# Designing a minibinder for a Rieske domain-containing protein

The target is a bacterial Rieske domain-containing protein.

Target sequence: MGVSYIPVCRLGEIAAGELKPIEIGDRQLLLVQVDGGYAAFARECPHEAADLATGVVEGSRVRCANHGYCFDLTTGECQLPKGGPPLTTLPVEVRGEEICIKLEW

Starting binder sequence: QLNLNDAVRIRLEDGHLVMEPGRPGQASARRLRREAREFVRELRRRRGREADRDARMSLIHARIIARYYAAHQ

Predicted complex (target, then binder):
Amino acid sequence: MGVSYIPVCRLGEIAAGELKPIEIGDRQLLLVQVDGGYAAFARECPHEAADLATGVVEGSRVRCANHGYCFDLTTGECQLPKGGPPLTTLPVEVRGEEICIKLEW
Amino acid sequence: QLNLNDAVRIRLEDGHLVMEPGRPGQASARRLRREAREFVRELRRRRGREADRDARMSLIHARIIARYYAAHQ
């Protein structure tokens, strides 16, 4: 069992409201600023595979541009509509000057 | 605990391998890949076949870290 802290971006390289594309191996993710830090999540919307990079970040939520599905980026829970499919999120930790994604394996 | 190079730190904590950046802003992708391979070989000597899976994951993540530093200086 192990843990990897994968750097994906330096502090200051992501703007407020930016949905920054991140690739880790074959994983397609987005990194955003949220209240209290950063969030990393699957780029593909779990509803109908829309590209969440075209969506909008609002506080600690992301809203998909296709059908308006909203997800809590802290928990991955679909909040609108309630009970919708969850969004995959990954833990994010700032280490030194890098924003890192924590991978458990 | 073995530290392969300045860019990548690999530690063993409570039976878990931890892969992390060694020092902020430093990178030598070629040195990093060499050091990661040497660490993997050492790990395999200690744990036999169980270490093969851990070594593979360590190498994969070390390569990802190295690519980041090569691209983002």
């Amino acid at each position: 069992m192990g843990v990897s802290y994968i750097p994906v971006c330096r502090l200051g390289e992501i703007a407020a409201g930016e949905l920054k594309p991140i690739e880790i191996g074959d994983r397609q993710l987005l990194l955003v600023q949220v209240d209290g830090g950063y969030a990393a999540f699957a780029r593909e919307c779990p509803h109908e595979a829309a590209d969440l990079a075209t969506g909008v970040v609002e506080g600690s939520r992301v809203r998909c541009a296709n059908h308006g599905y909203c997800f809590d980026l802290t928990t991955g829970e679909c909040q609108l509509p309630k009970g919708g499919p969850p969004l995959t999120t990954l833990p994010v930790e700032v280490r030194g000057e890098e924003i890192c994604i924590k991978l458990e394996w | 605990q073995l530290n392969l190079n300045d860019a990548v730190r690999i530690r063993l904590e409570d039976g878990h391998l931890v892969m992390e950046p060694g020092r902020p802003g430093q990178a030598s992708a070629r040195r990093l890949r060499r050091e990661a391979r040497e660490f993997v070989r050492e790990l395999r000597r200690r744990r036999g076949r169980e270490a093969d899976r851990d070594a593979r994951m360590s190498l994969i993540h070390a390569r990802i870290i190295a690519r980041y530093y090569a691209a983002h200086q």

All structures and binding outcomes described here are computed predictions, not laboratory measurements.

## The binder's second strand and second helix

What happens when the binder takes M19V, I65S and Y68P together?

The variant is predicted to bind far worse. In the parent sequence, Met19 pairs with the target's backbone, Ile65 rests on target Ile6 and Pro7, and Tyr68 covers target Pro7, Val8, Cys9 and Glu98. The variant cannot be placed reliably. Proline may disrupt the helix, but no mutation can be blamed individually.

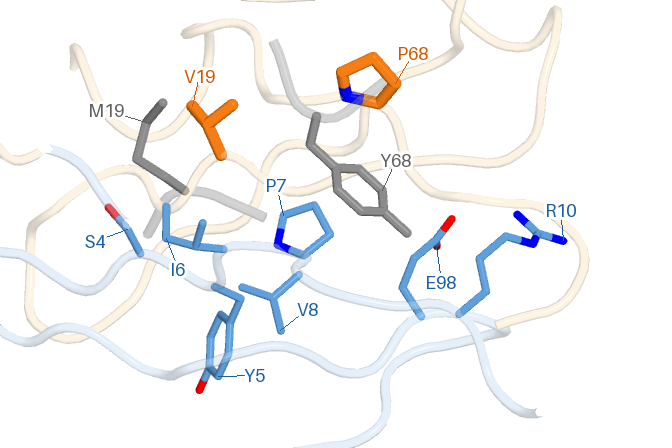
Y68P and M19V are laid onto the parent's pose near target Ser4, Tyr5 and Pro7, with old side chains gray, new ones orange and target residues blue. Here and below, any dashes link polar atoms that lie close in one sampled model; the text goes by what most predictions agree on, which may be fewer bonds.

How does H72Y, near the end of the helix, fare?

It is predicted to be harmless, with no gain, and is not kept. Binder His72 only grazes target Glu13, whereas tyrosine hydrogen-bonds to it and leans on target Arg10. Extra contacts do not always improve a design.

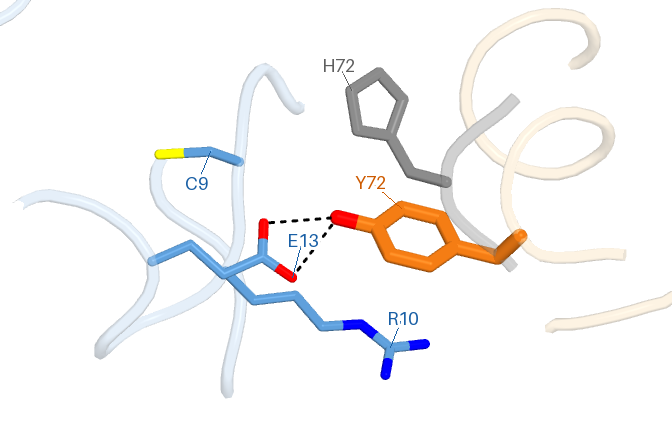
H72Y is shown beside target Arg10 and Glu13.

What follows from combining M19V, I65Y and H72R?

The trio underperforms in silico, and its binding position is uncertain. Tyrosine may fit poorly where binder Ile65 meets target Ile6 and Pro7, though this trial does not isolate it.

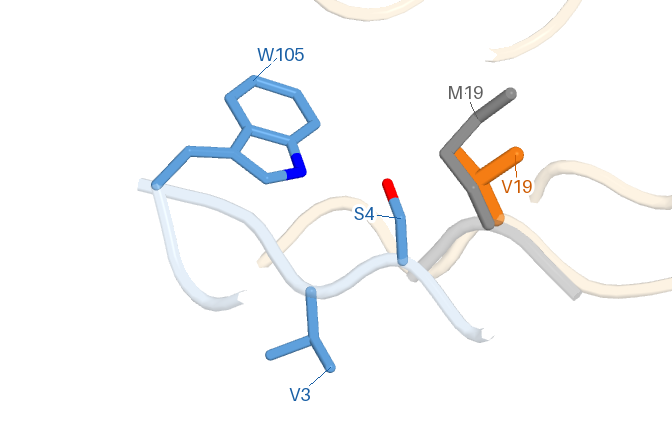
M19V appears with target Val3, Ser4 and Trp105.

Do P24K, D54K and I64F change the prediction?

Together they are expected to hurt. In the parent sequence, loop residue Pro24 has no lasting target contact, while Asp54 touches target Trp105 and Ile64 touches target Ile24. Reversed charge or added bulk could be responsible, but there is no dependable model of the new contacts.

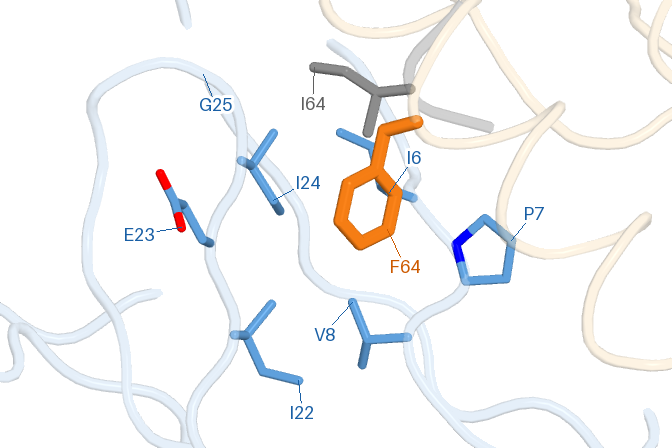
I64F is drawn near target Ile6 and Ile24.

## The strand alongside target Val3 to Tyr5

What does E20I do on the binder's strand?

Predicted binding stays about the same, so the parent sequence stands. Isoleucine still lies against target Tyr5 but gives up the salt bridge to target Arg95, and binder Pro21 loses contact with target Tyr5 and Pro7. The salt bridge therefore appears dispensable.

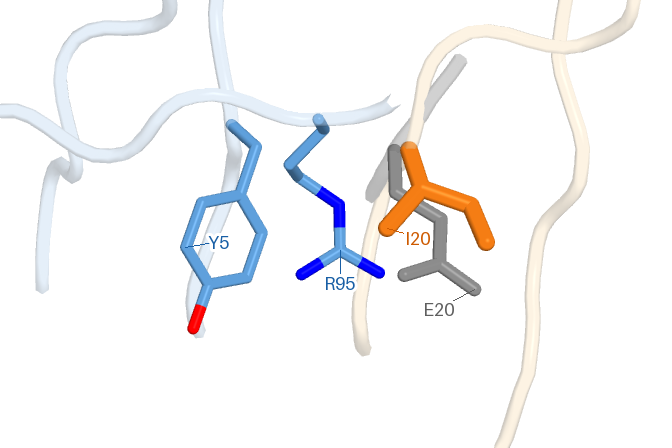
E20I is shown with target Tyr5 and Arg95.

How does M19V perform alone?

It outperforms the parent sequence in silico by a wide margin and is carried forward. Like methionine, binder Val19 makes backbone hydrogen bonds to target Val3 and Tyr5 and touches Ser4, while binder Val18 gains contact with target Val3. Valine branches at its beta carbon and favors strands, so it may steady the pairing. The earlier losses involving M19V thus seem to stem from the accompanying mutations.

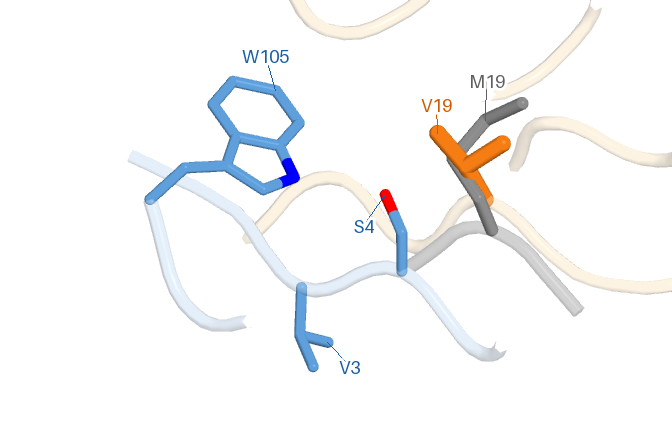
M19V is pictured beside target Val3, Ser4 and Trp105.

## The helix face from target Trp105 to Glu13

What is the effect of Y68S?

This mutation is predicted to be harmful. The binder's ring spans target Pro7, Val8, Cys9 and Glu98, while serine offers only a hydrogen bond to the Pro7 backbone. Binder His61 gains a hydrogen bond to target Trp105 and binder Ile64 reaches target Ile6, but these apparently cannot replace the broad aromatic surface.

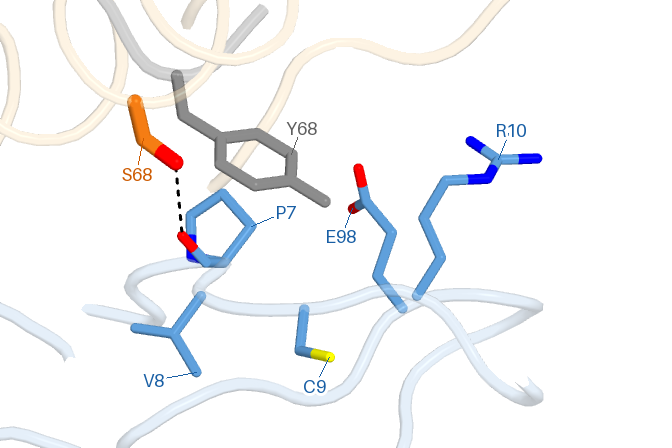
Y68S is shown with target Pro7, Val8, Cys9 and Glu98.

How does the binder respond to H61D with I65W?

It is predicted to bind much worse, and no trustworthy complex emerges. In the parent sequence, His61 hydrogen-bonds to target Ser4 and nestles among target Ile6, Leu103 and Trp105. A negative charge in that largely nonpolar spot may be costly, as may a bulky tryptophan in place of binder Ile65.

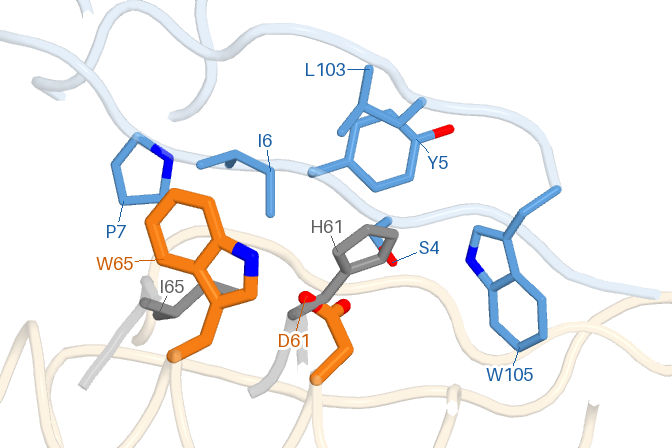
H61D and I65W are overlaid on the parent's pose near target Ser4, Ile6, Pro7 and Trp105.

What comes of D54L and M57E?

The pair is expected to neither help nor hurt and is left behind. Both binder positions still touch target Trp105, although leucine loses the hydrogen bond that Asp54 makes to the backbone of target Met1. This stretch seems to accept charged and nonpolar side chains alike.

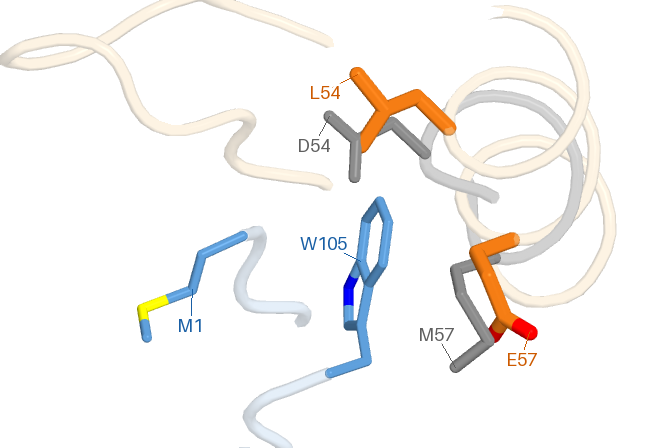
D54L and M57E appear beside target Met1 and Trp105.

Where do E20F, M57W and Y69K leave the design?

It underperforms badly in silico, with no clear docking arrangement. In the parent sequence, Glu20 meets target Tyr5 and Arg95, Met57 meets target Trp105, and Tyr69 lies on target Pro7 while hydrogen-bonding to Glu98. Losing that tyrosine or crowding the other sites with large rings could explain the drop.

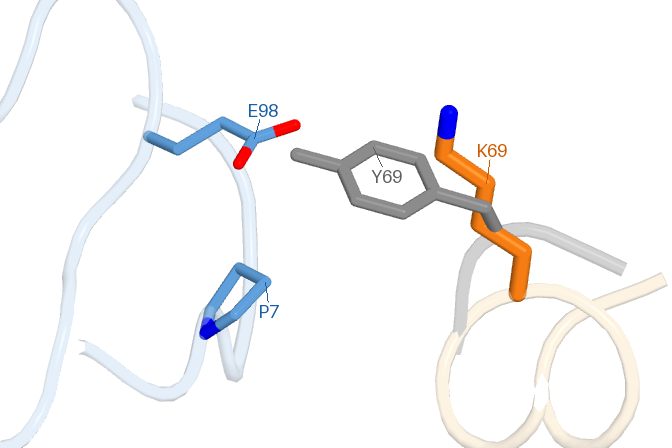
Y69K is drawn with target Pro7 and Glu98.

What happens when I64S accompanies H72R?

The variant is predicted to bind far better and becomes the parent sequence. Binder position 72, previously without a stable contact, now forms a salt bridge with target Glu13, despite the nearby positive charge of target Arg10. Binder Ile64 sat against target Ile24, whereas serine only skims that area. The salt bridge is a plausible contributor, but neither mutation is tested alone.

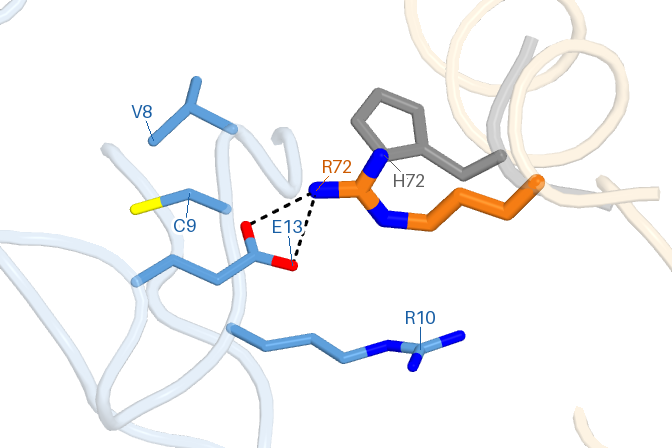
H72R is shown near target Arg10 and Glu13.

How do P21F, H61W and Y69F fare as a set?

They are expected to hurt greatly, and the binder's placement becomes unreliable. Larger rings may crowd the sites of binder Pro21, on target Tyr5 and Pro7, and binder His61, beside target Ser4 and Trp105. Phenylalanine also lacks the hydroxyl that binder Tyr69 can offer target Glu98.

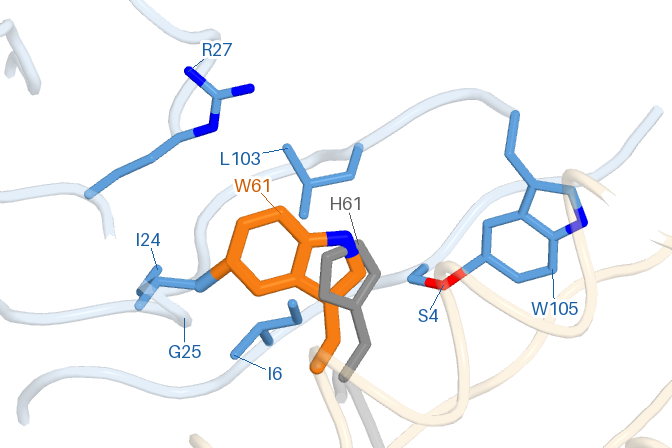
H61W appears among target Ser4, Ile6, Leu103 and Trp105.

What do V8L, S58I and I65M bring?

Together they are predicted to be helpful, and all are kept. Binder position 8, on the first strand, makes no consistent target contact before or after. Binder Ile58 meets target Trp105 as serine did, but its nonpolar surface may suit the ring better. Binder Met65 retains contact with target Ile6 but not Pro7. Elsewhere, binder Asp54 hydrogen-bonds to the backbone of target Met1, and binder Pro21 leaves target Tyr5. No single mutation can take the credit.

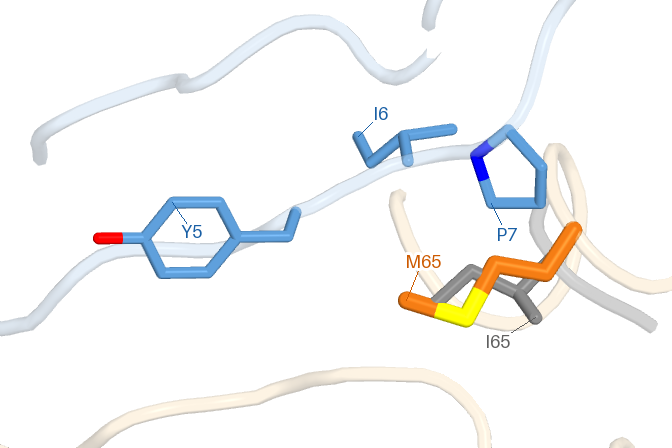
I65M is pictured with target Tyr5, Ile6 and Pro7.

## Around target Trp105 and the edges of the site

What results from V19M, D54W and M65V?

This combination is predicted to be very harmful. The strand pairing survives, binder Trp54 trades the bond to target Met1 for contact with target Trp105, and binder Val65 touches target Pro7 instead of Ile6. Binder Ile58 and His61 both lose Trp105, although contacts form elsewhere. Reversing M19V probably contributes, given its effect alone.

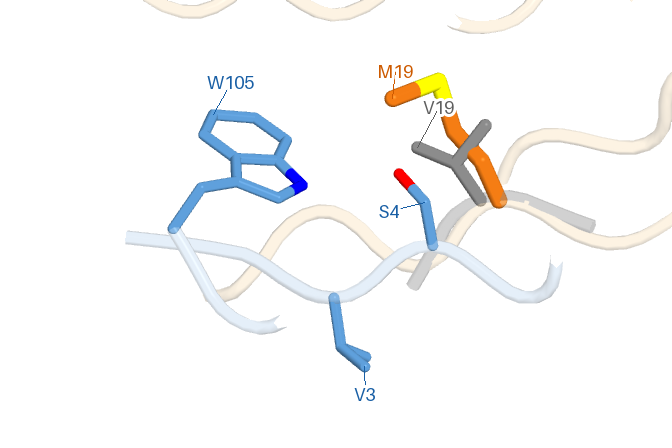
V19M is shown with target Val3, Ser4 and Trp105.

Does pairing P21V with H61V make a difference?

The variant roughly matches the parent sequence in silico and is not adopted. Binder Val21 still meets target Pro7. Binder Val61 touches target Ser4 and Ile6 but loses histidine's hydrogen bond and its reach to target Leu103 and Trp105. New contacts, including a hydrogen bond from binder Tyr68 to target Glu98, may compensate, so histidine does not seem essential.

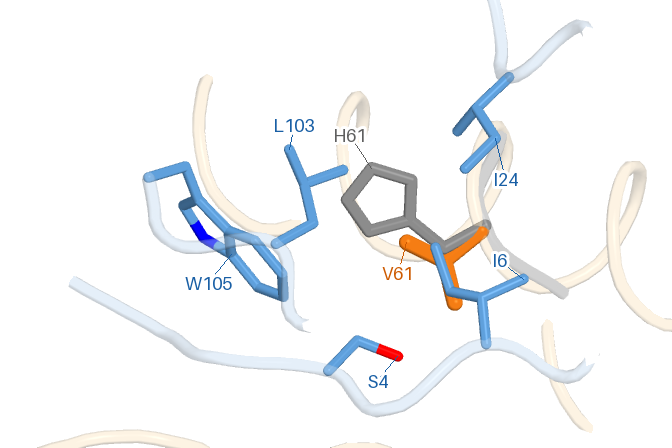
H61V is drawn among target Ser4, Ile6, Leu103 and Trp105.

How does R53Y compare with the parent sequence?

It is predicted to be harmless but no better, and is set aside. Tyrosine rests against target Trp105 as arginine did, while binder Asp54 loses its hydrogen bond to target Met1, again at no apparent cost.

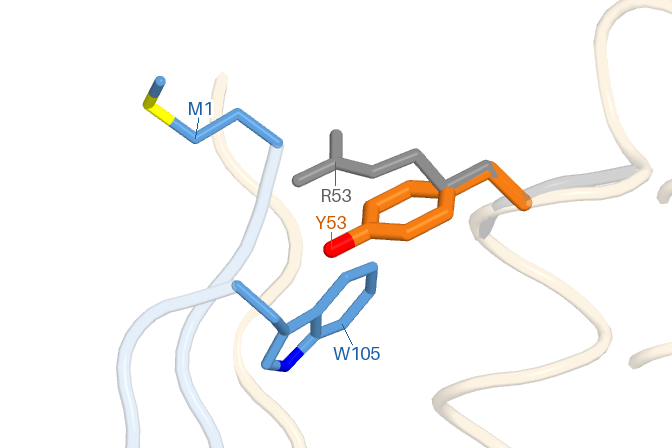
R53Y appears with target Met1 and Trp105.

What happens with H61M, Y68R and R72M?

The variant is predicted to bind far worse, and its contacts cannot be modelled with confidence. It replaces binder His61 beside target Ser4, removes the ring over target Pro7 to Cys9, and drops the charge that pairs with target Glu13. The Y68S trial makes the lost ring a likely contributor.

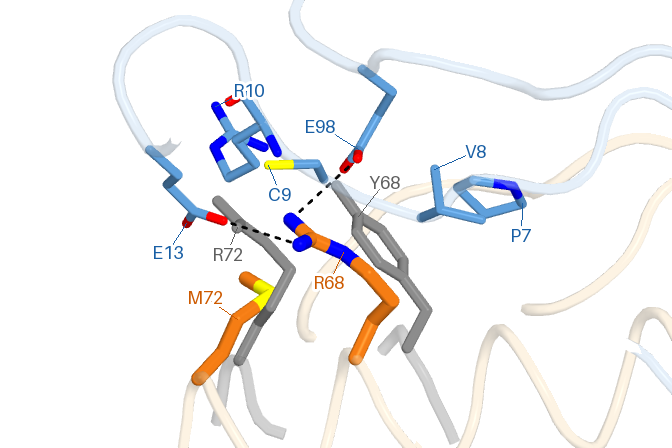
Y68R and R72M are shown near target Pro7, Arg10, Glu13 and Glu98.

What is the combined effect of R53F, S64R and R67H?

Binding is expected to change little, and the parent sequence stays. Binder Phe53 keeps the contact with target Trp105. Unlike serine, binder Arg64 settles against target Ile6 and Ile24 and hydrogen-bonds to the Glu23 backbone, while binder position 67 loses its faint contact with Glu23. The added contacts bring no net gain.

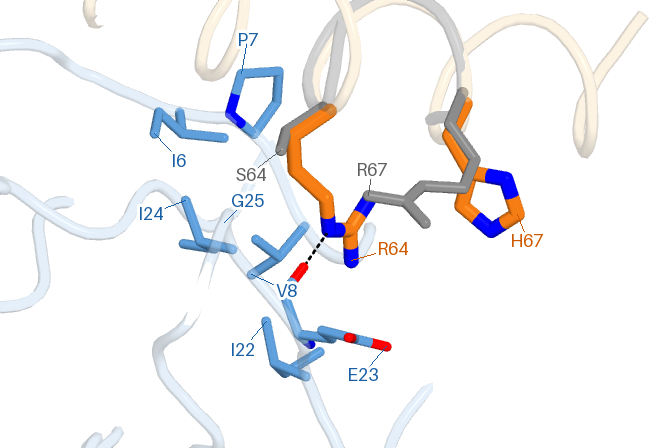
S64R and R67H are pictured with target Ile6, Glu23 and Ile24.

## The whole interface

The best design carries V8L, M19V, S58I, I64S, I65M and H72R. It is predicted to bind far better than the start, with a confidently modelled interface.

Final binder sequence: QLNLNDALRIRLEDGHLVVEPGRPGQASARRLRREAREFVRELRRRRGREADRDARMILIHARSMARYYAARQ

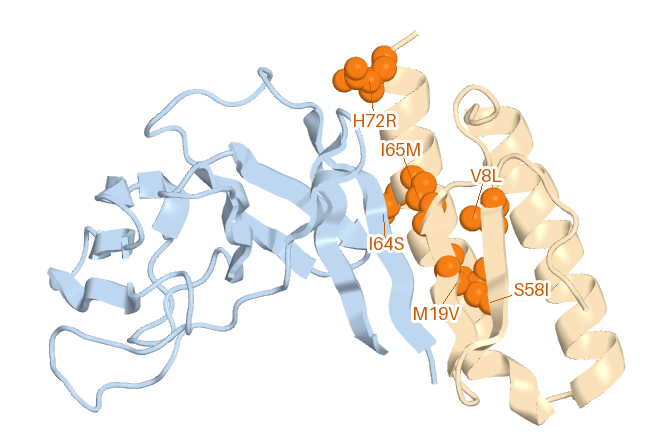
The final complex shows the target in pale blue and the binder in pale orange, with side chains that differ from the start as orange spheres.

The predictions favor a binder strand whose Leu17 and Val19 pair with the backbone of target Met1, Val3 and Tyr5. Valine over methionine at position 19 is the clearest single preference. On the binder's helix, they favor tyrosine at 68 across target Pro7 to Cys9, and histidine or a compact valine at 61 against target Ser4 and Ile6. Combined mutations also support binder Tyr69 by target Glu98, Arg72 facing target Glu13 together with a small Ser64, and nonpolar Ile58 and Met65 against target Trp105 and Ile6.

Binder positions 20, 53, 54 and 57 tolerate some variation. The predictions argue against removing the ring at 68 and, less certainly because the mutations came in groups, against proline within the helix, aspartate or tryptophan at 61, large aromatics at 65, and replacing Tyr69.